# Nanobody mutations at a basic surface of ribosomal protein L7ae

The target is 50S ribosomal protein L7ae from Monoglobus, a member of a family of RNA-binding proteins. The site is mostly helical, with exposed hydrophobic side chains among lysines and arginines. All structures and outcomes here are computational predictions, and none has been confirmed by experiment.

Target sequence: MSDEKLLRFIGLAMKAGKLMLGDGRAVESIRAGKAKLVLISKDASDNTKKKYRNMCEYRNLKLLDIFSDRNEFGQCIGRDFAVVAAVEDDGFAKRIVELAERVDE

Starting nanobody sequence: QVQLAETGGGLVQPGGARTLSCAASESISSMLQMGWYRQAPGKPRELVAEIDIDGSFFYGDSLKGRFTISRDNAANTVNLQMNNLAPEDTALYYCNAAGLRWGTLSEYWGQGTQVTVSS

Backbone model:
């Protein structure tokens, strides 16, 4: 249930134009210094997780495993699936992290 | 700066009903999300209900079926209809809103209105 609130809020970030979806756009966002948070699905491959972990660590950028598979992630933003996305807004980034921390509570 | 003002709180008997209203100082039609949270003494603040800009809504786990959120664009209010109230619903109820300001997400909170359920 608390995953649903997190996923709905990620969907609002997409509607607000603050979510850069997919590998190409996420890499662009990170390299341009626009990304404030990177989201990755729980079922992303080990290679994909390592790639984004390295990129985020180099830039001191948070990488968040949202504990949703690619289908659940995609559904919240109106797509069939999603593996990775960059959040380009500090407000959305902070709130998403807060919501993700409460999912385990 | 958006200001939110809650009304409709007070003392109510068990089984009773009450409608909370949240008036905003700016148009609510441009808010990405508005909703109601509550906080009982000694408990963390919890989501009661929210309504998104597209009209979809979401309710907290324990509240579904008794509470209804609605938006009145003409009155510029977001309302929470609470039915079959119980002592467990006693809390300070807060209005919340989120929207883009200067290209970034801003969140706003009201001061809260107390609802107390007791005979």
């Amino acid at each position: 249930m608390s995953d649903e609130k997190l996923l709905r809020f990620i969907g609002l970030a997409m509607k607000a134009g603050k979510l850069m979806l997919g590998d190409g756009r996420a890499v662009e966002s990170i390299r341009a210094g626009k990304a404030k948070l990177v989201l990755i699905s729980k079922d992303a491959s080990d290679n994909t997780k390592k790639k984004y972990r390295n990129m985020c660590e180099y830039r001191n950028l948070k990488l968040l495993d949202i504990f949703s598979d690619r289908n659940e992630f995609g559904q919240c933003i109106g797509r069939d699936f999603a593996v990775v996305a960059a959040v380009e807004d500090d407000g959305f980034a902070k709130r998403i992290v807060e919501l993700a921390e409460r999912v385990d509570e | 700066q958006v200001q939110l003002a809650e009304t409709g709180g007070g003392l109510v008997q068990p089984g009773g009903a009450r409608t909370l209203s949240c008036a905003a100082s700016e148009s609510i039609s441009s808010m990405l999300q508005m909703g109601w949270y509550r906080q009982a003494p000694g408990k963390p603040r919890e989501l009661v209900a929210e309504i998104d800009i597209d009209g979809s809504f979401f309710y907290g786990d324990s509240l579904k079926g008794r509470f209804t959120i609605s938006r009145d664009n003409a009155a510029n209010t977001v309302n929470l209809q609470m039915n079959n109230l119980a002592p467990e619903d006693t809390a300070l109820y807060y209005c919340n809103a989120a929207g883009l300001r200067w290209g970034t997400l801003s969140e706003y909170w009201g001061q809260g209105t107390q609802v107390t359920v007791s005979s």

Residues are numbered sequentially along each chain, without an antibody numbering scheme. Each mutant is made from, and compared with, the best design so far, called the template. Mutations are always in the binder, and target residues are identified as such.

## Polar contacts across the binding loops

Mutant 1 changes Gln33 to Leu, Phe57 to Thr and Thr104 to His. In the template, Gln33 of CDR1 hydrogen-bonds to target Lys5 and rests on target Leu12, Phe57 of CDR2 grazes target Arg8, and Thr104 of CDR3 hydrogen-bonds to target Asp89. Predicted affinity is essentially unchanged, and the template stays. Leu33 keeps only the Leu12 contact, and His104 merely brushes Asp89. New hydrogen bonds from binder Ser56 to target Arg8 may offset the losses.

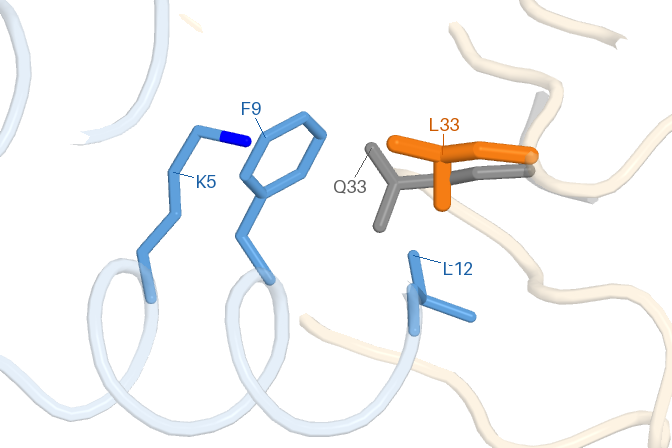
Gln33 to Leu near target Lys5, Phe9 and Leu12, with the old side chain in gray, the new one in orange and target residues in blue. Each close-up shows one of several predicted models, with close polar atoms joined by dashes; only those that persist from model to model count as bonds in the text.

Mutant 2 combines Ser56 to Arg, Phe58 to Asp and Ser106 to Gln. Ser56 skims target Arg8, Phe58 lies against target Glu4 and Arg8, and Ser106 has no steady partner. The mutant ranks lower. Asp58 forms a salt bridge with target Lys5, but Arg56 brings a like charge against target Arg8. That pairing, and the hydrogen bonds lost from binder Gln33 and Thr104, may outweigh the new bridge.

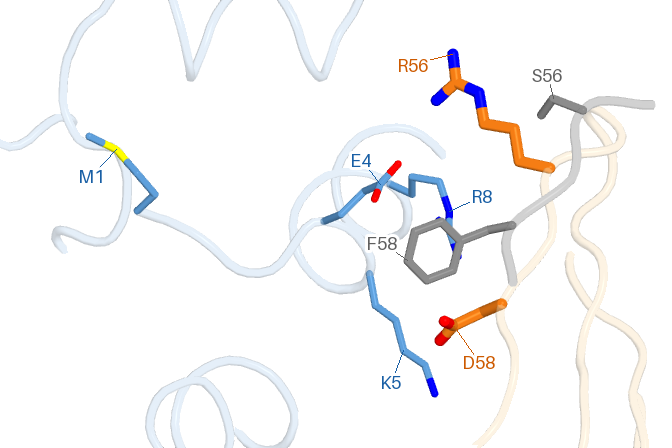
Phe58 to Asp and Ser56 to Arg, with target Met1, Glu4, Lys5 and Arg8.

In mutant 3, the mutations are Asp54 to Glu, Phe57 to Tyr and Thr104 to Asn. Asp54 pairs with target Lys15, Phe57 is at the edge of target Arg8, and Thr104 bonds to target Asp89. The result is a predicted loss. Glu54 preserves the salt bridge, but Asn104 hardly reaches Asp89. Binder Leu32 and Leu105 also lose contact with target Phe92 and Phe9, respectively, so poorer hydrophobic packing may contribute.

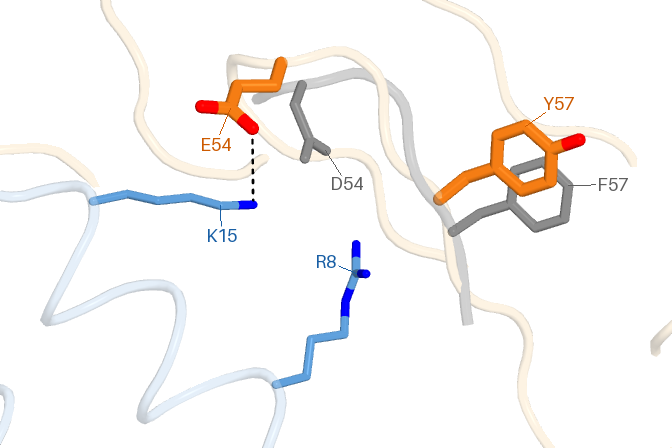
Asp54 to Glu and Phe57 to Tyr, with target Arg8 and Lys15.

## CDR2 and the target's first helix

Mutant 4 carries Glu50 to Ala, Asp52 to Arg and Gly103 to Asn. Glu50 bridges to target Lys5 and Arg8, Asp52 bridges to Arg8 and touches target Leu12, and the Gly103 backbone bonds to target Lys18. Predicted affinity is lower. The nanobody adopts a different pose, with Arg52 paired to target Asp89, Asn103 just reaching target Lys5 and Ala50 making no steady contact. The two acids probably help orient CDR2 on the basic helix.

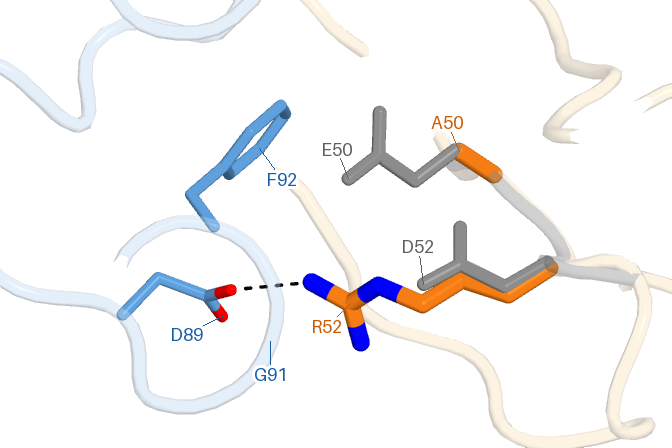
Asp52 to Arg and Glu50 to Ala, with the old binder laid onto the new pose beside target Asp89, Gly91 and Phe92.

Mutant 5 changes Glu50 to Tyr, Asp52 to Trp and Phe58 to Glu. All three original residues contact target Arg8, the acids through salt bridges and the ring through packing. A large predicted loss follows, and no binding pose emerges with confidence. Bulky rings at 50 and 52 remove charge complementarity and may crowd the helix, which an acid at 58 apparently cannot make up for.

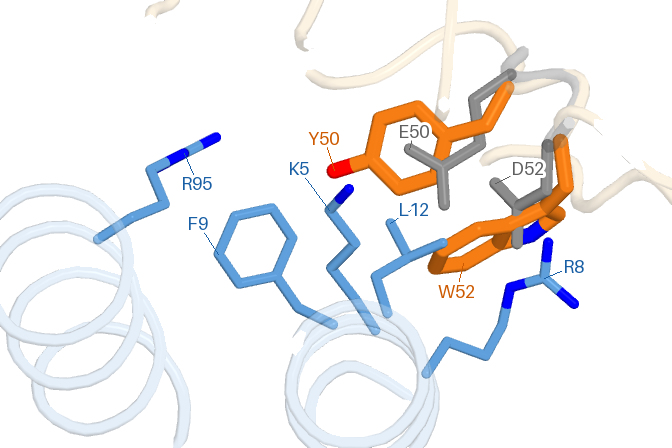
Asp52 to Trp and Glu50 to Tyr, laid onto the template's pose with target Lys5, Arg8, Phe9, Leu12 and Arg95.

Mutant 6 pairs Asp54 to Tyr with Phe58 to Asp, replacing the salt-bridge partner of target Lys15 and the ring that covers target Glu4 and Arg8. It ranks far lower and cannot be placed reliably on the target. In this template, giving up both contacts may leave CDR2 poorly anchored.

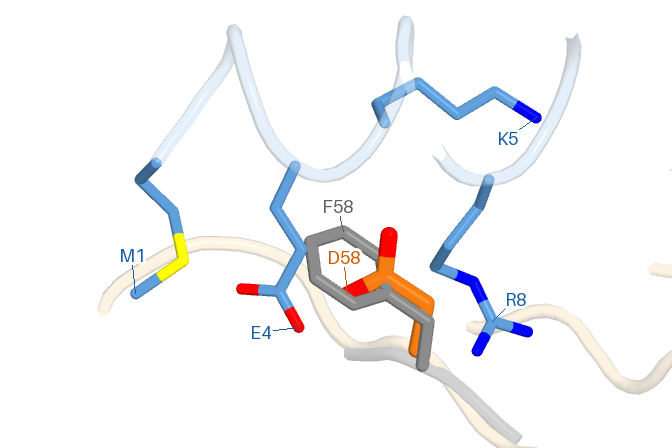
Phe58 to Asp, laid onto the template's pose with target Met1, Glu4, Lys5 and Arg8.

Mutant 7 repeats Asp54 to Tyr and Phe58 to Asp and adds Thr104 to His, replacing the hydrogen-bond partner of target Asp89 as well. Predicted affinity is again far below the template's. The pose remains undetermined, so His104 does not rescue the pair here.

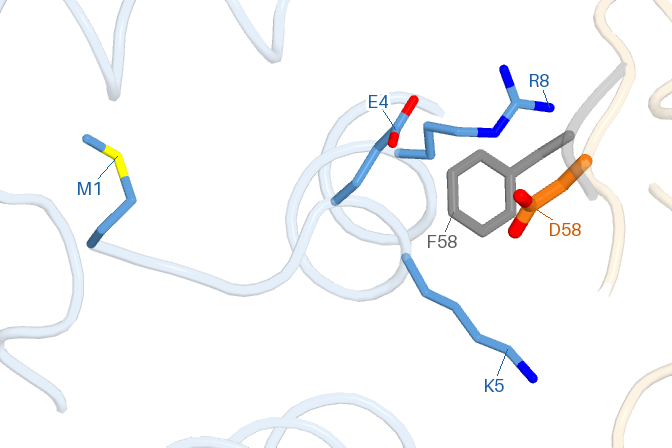
Phe58 to Asp, with target Met1, Glu4, Lys5 and Arg8.

Mutant 8 introduces Asp52 to Phe and Asp54 to Asn, at the residues that bridge to target Arg8 and Lys15. The predicted loss is large. No dependable pose is obtained, plausibly because two negative charges facing the basic helix disappear together.

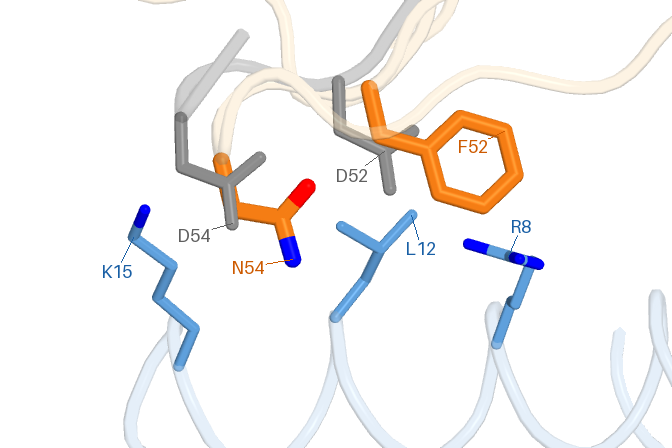
Asp52 to Phe and Asp54 to Asn, with target Arg8, Leu12 and Lys15.

## The surface between the target's terminal helices

Mutant 9 changes Ser56 to Asn, Ala98 to His and Thr104 to His. Ser56 lightly touches target Arg8, Ala98 of CDR3 has no steady contact, and Thr104 bonds to target Asp89. Predicted affinity is higher, and this mutant becomes the template. His98 reaches target Phe9, while Asn56 and His104 make only glancing contacts. The added ring may fill space that alanine leaves empty, although no mutation is tested alone. The gain comes despite loss of the salt bridge between binder Asp52 and target Arg8, among other contacts.

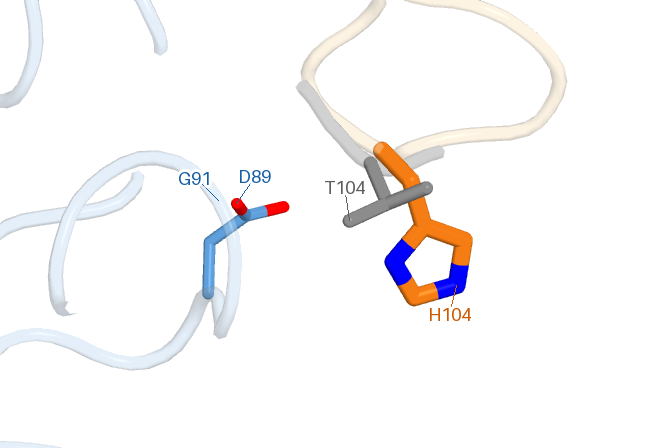
Thr104 to His, with target Asp89 and Gly91.

Mutant 10 combines Gln33 to Glu, Asp54 to Tyr and Phe58 to Asp. In the current template, Gln33 rests on target Leu12, Asp54 pairs with target Lys15, and Phe58 covers target Glu4 and Arg8. It ranks higher, and all three mutations are carried forward. The pose shifts, with Glu33 bridging target Lys5 and Arg95, Tyr54 lying on Leu12 and Lys15, and Asp58 pairing with Arg8. Binder Glu50 gains a bridge to Arg95, and framework Tyr37 bonds to target Arg102.

The same mutations at 54 and 58 give large predicted losses in mutants 6 and 7, so their effect depends on context. Glu33, which links both target helices, is a plausible cause of the difference, but Asn56 and His98 are also absent from those mutants.

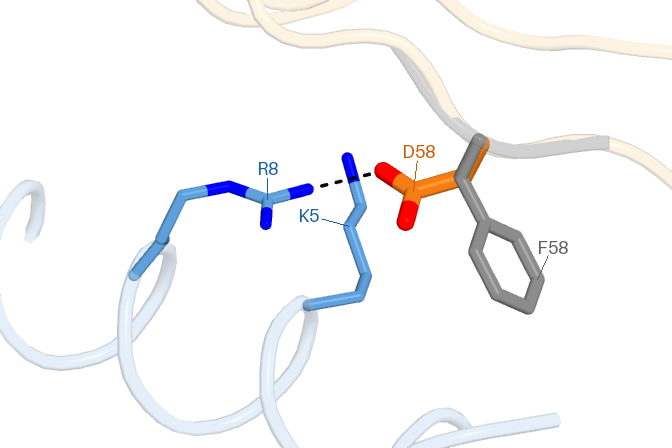
Phe58 to Asp, with the old binder laid onto the new pose beside target Lys5 and Arg8.

Mutant 11 makes the changes Glu50 to Asp, Tyr54 to Arg and Asp58 to Asn. Glu50 now bridges to target Arg95 and Arg102, Tyr54 covers target Leu12 and Lys15, and Asp58 pairs with target Arg8. There is a predicted loss. The shorter Asp50 pairs with target Lys5 instead of the arginines, Arg54 sits near the like-charged Lys15, and Asn58 makes no salt bridge. Each change plausibly worsens the match to this positive surface.

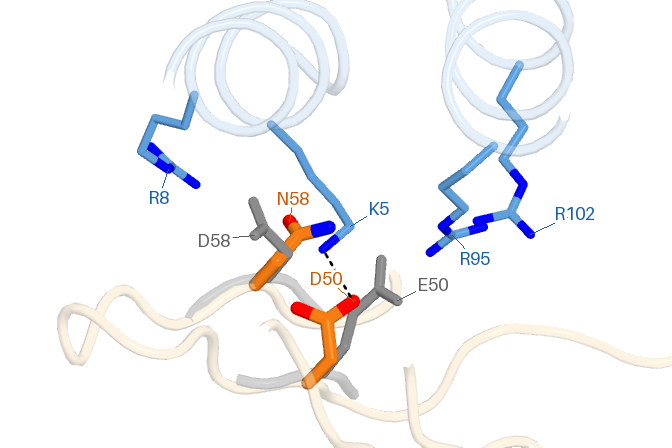
Glu50 to Asp and Asp58 to Asn, with target Lys5, Arg8, Arg95 and Arg102.

In mutant 12, Glu33 to Gln accompanies His98 to Phe. Glu33 links target Lys5 and Arg95 and touches target Phe9, while His98 lies against Arg95. Predicted affinity is much lower. Phe98 contacts both Phe9 and Arg95, but Gln33 forms no salt bridges, and binder Glu50 loses its bridges to target Arg95 and Arg102. The charge at 33 probably supports this network in the shifted pose, though Phe98 may share responsibility.

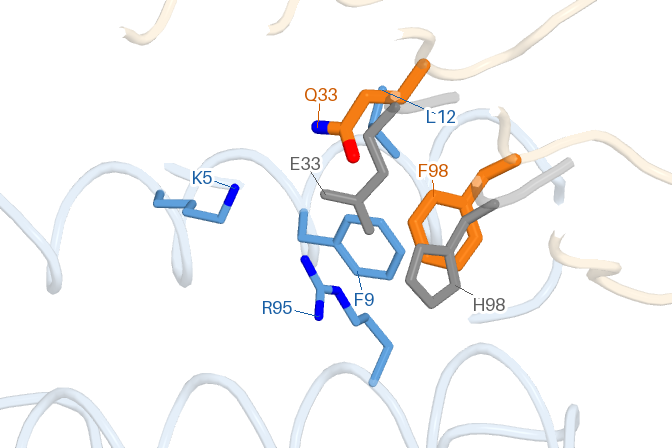
Glu33 to Gln and His98 to Phe, with target Lys5, Phe9, Leu12 and Arg95.

## CDR3 and its surroundings

Mutant 13 changes His98 to Ala, His104 to Arg and Leu105 to Tyr. His98 rests on target Arg95, His104 now hydrogen-bonds to target Asp89, and Leu105 nestles among target Phe9, Gly91 and Phe92. The mutant ranks far lower. Ala98 loses its contact, Arg104 scarcely touches Asp89, and binder Glu107 no longer bridges to target Lys94. Tyr105 keeps the leucine's contacts and adds Arg95, so the loss may reflect the other two mutations or a poorer fit of the larger ring.

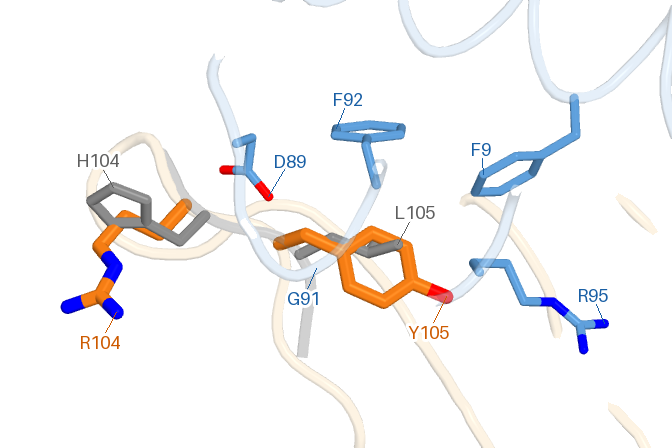
Leu105 to Tyr and His104 to Arg, with target Phe9, Asp89, Gly91, Phe92 and Arg95.

Mutant 14 carries Arg101 to Ser and Ser106 to Gln, at positions with no steady target contact. It gives a predicted gain and becomes the template. Neither new residue engages the target, so contacts do not explain the result. Less positive charge near a basic surface, or altered loop preferences, could be responsible.

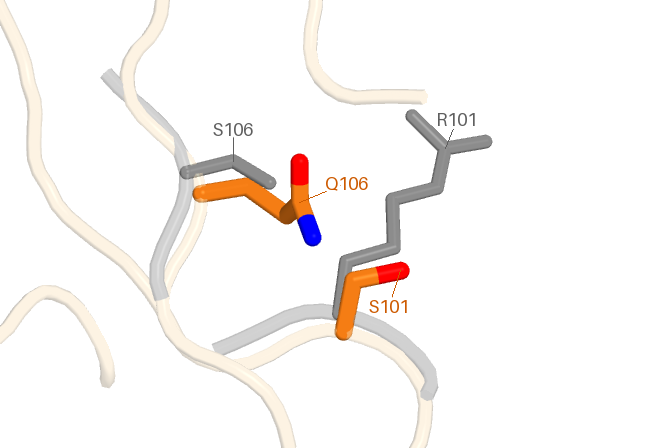
Arg101 to Ser and Ser106 to Gln, with no target residue close enough to be drawn.

Mutant 15 combines Phe57 to Thr, His98 to Tyr and Trp102 to Arg. Of the original residues, only His98 holds a steady contact, with target Arg95. The ranking is about the same, and the template is retained. Tyr98 lies against Arg95 and adds a hydrogen bond to it, while binder Glu33 loses contact with target Phe9. Thr57 only grazes target Arg8, and the binder's new Arg102 has no partner. Position 98 thus appears to accept another polar ring.

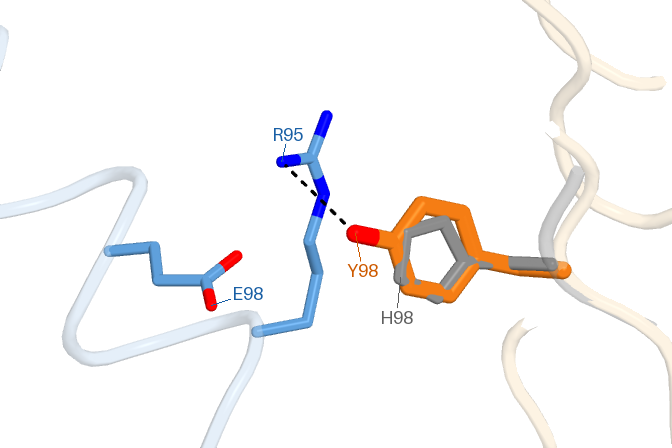
His98 to Tyr, with target Arg95 and Glu98.

Mutant 16 changes Asn56 to Tyr, His98 to Ser and Leu100 to Ile. The original residues lie against target Arg8, Arg95 and Phe92, respectively. Predicted affinity is lower. Tyr56 and Ile100 keep their partners, but Ser98 loses Arg95, and binder Leu105 loses target Phe9. As with alanine in mutant 13, a small residue at 98 may leave the interface underfilled.

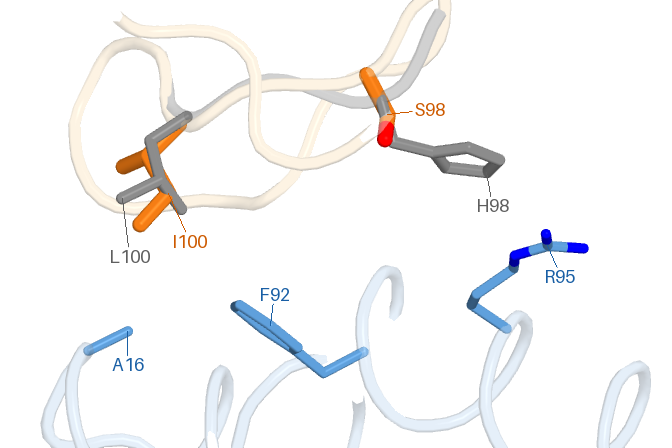
Leu100 to Ile and His98 to Ser, with target Ala16, Phe92 and Arg95.

## The assembled interface

The best design is mutant 14, which ranks far higher than the starting nanobody and has a confidently predicted interface. It carries Gln33 to Glu, Asp54 to Tyr, Ser56 to Asn, Phe58 to Asp, Ala98 to His, Arg101 to Ser, Thr104 to His and Ser106 to Gln.

Final nanobody sequence: QVQLAETGGGLVQPGGARTLSCAASESISSMLEMGWYRQAPGKPRELVAEIDIYGNFDYGDSLKGRFTISRDNAANTVNLQMNNLAPEDTALYYCNAHGLSWGHLQEYWGQGTQVTVSS

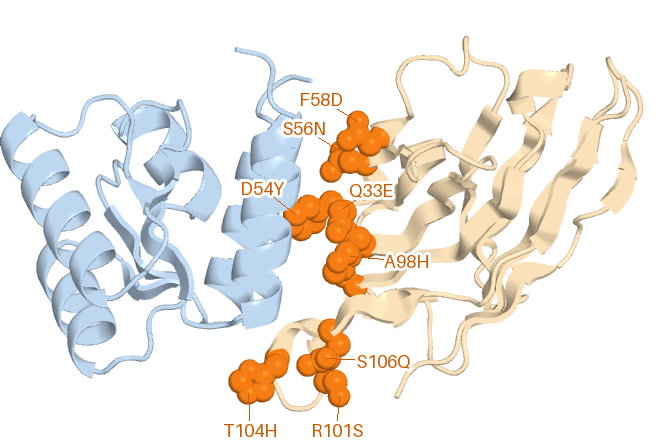
The whole final complex, with the target in pale blue, the binder in pale orange and side chains that differ from the start as orange spheres.

The predictions favor a binder that meets the target's positive charges with acids. Glu33 and Glu50 engage target Lys5 and Arg95, Glu50 also reaches target Arg102, and Asp52 pairs with target Arg8. Asp58 is retained but is not among the final model's main contacts.

They also favor hydrophobic cover from binder Leu32, Ile53, Tyr54, Leu100 and Leu105 over target Phe9, Leu12 and Phe92, and a polar ring, His or Tyr, at binder position 98 against target Arg95. CDR3 adds hydrogen bonds to target Lys18 and Asp89 and a salt bridge to target Lys94.

The changes to avoid, all judged in combination with others, are removing the acids at 33, 50 or 52, shortening Glu50, placing arginine in CDR2 opposite the basic helix, and shrinking residue 98. Tyr54 and Asp58 are favored only in the company of Glu33, Asn56, His98 and His104, and should not be assumed to transfer to another template.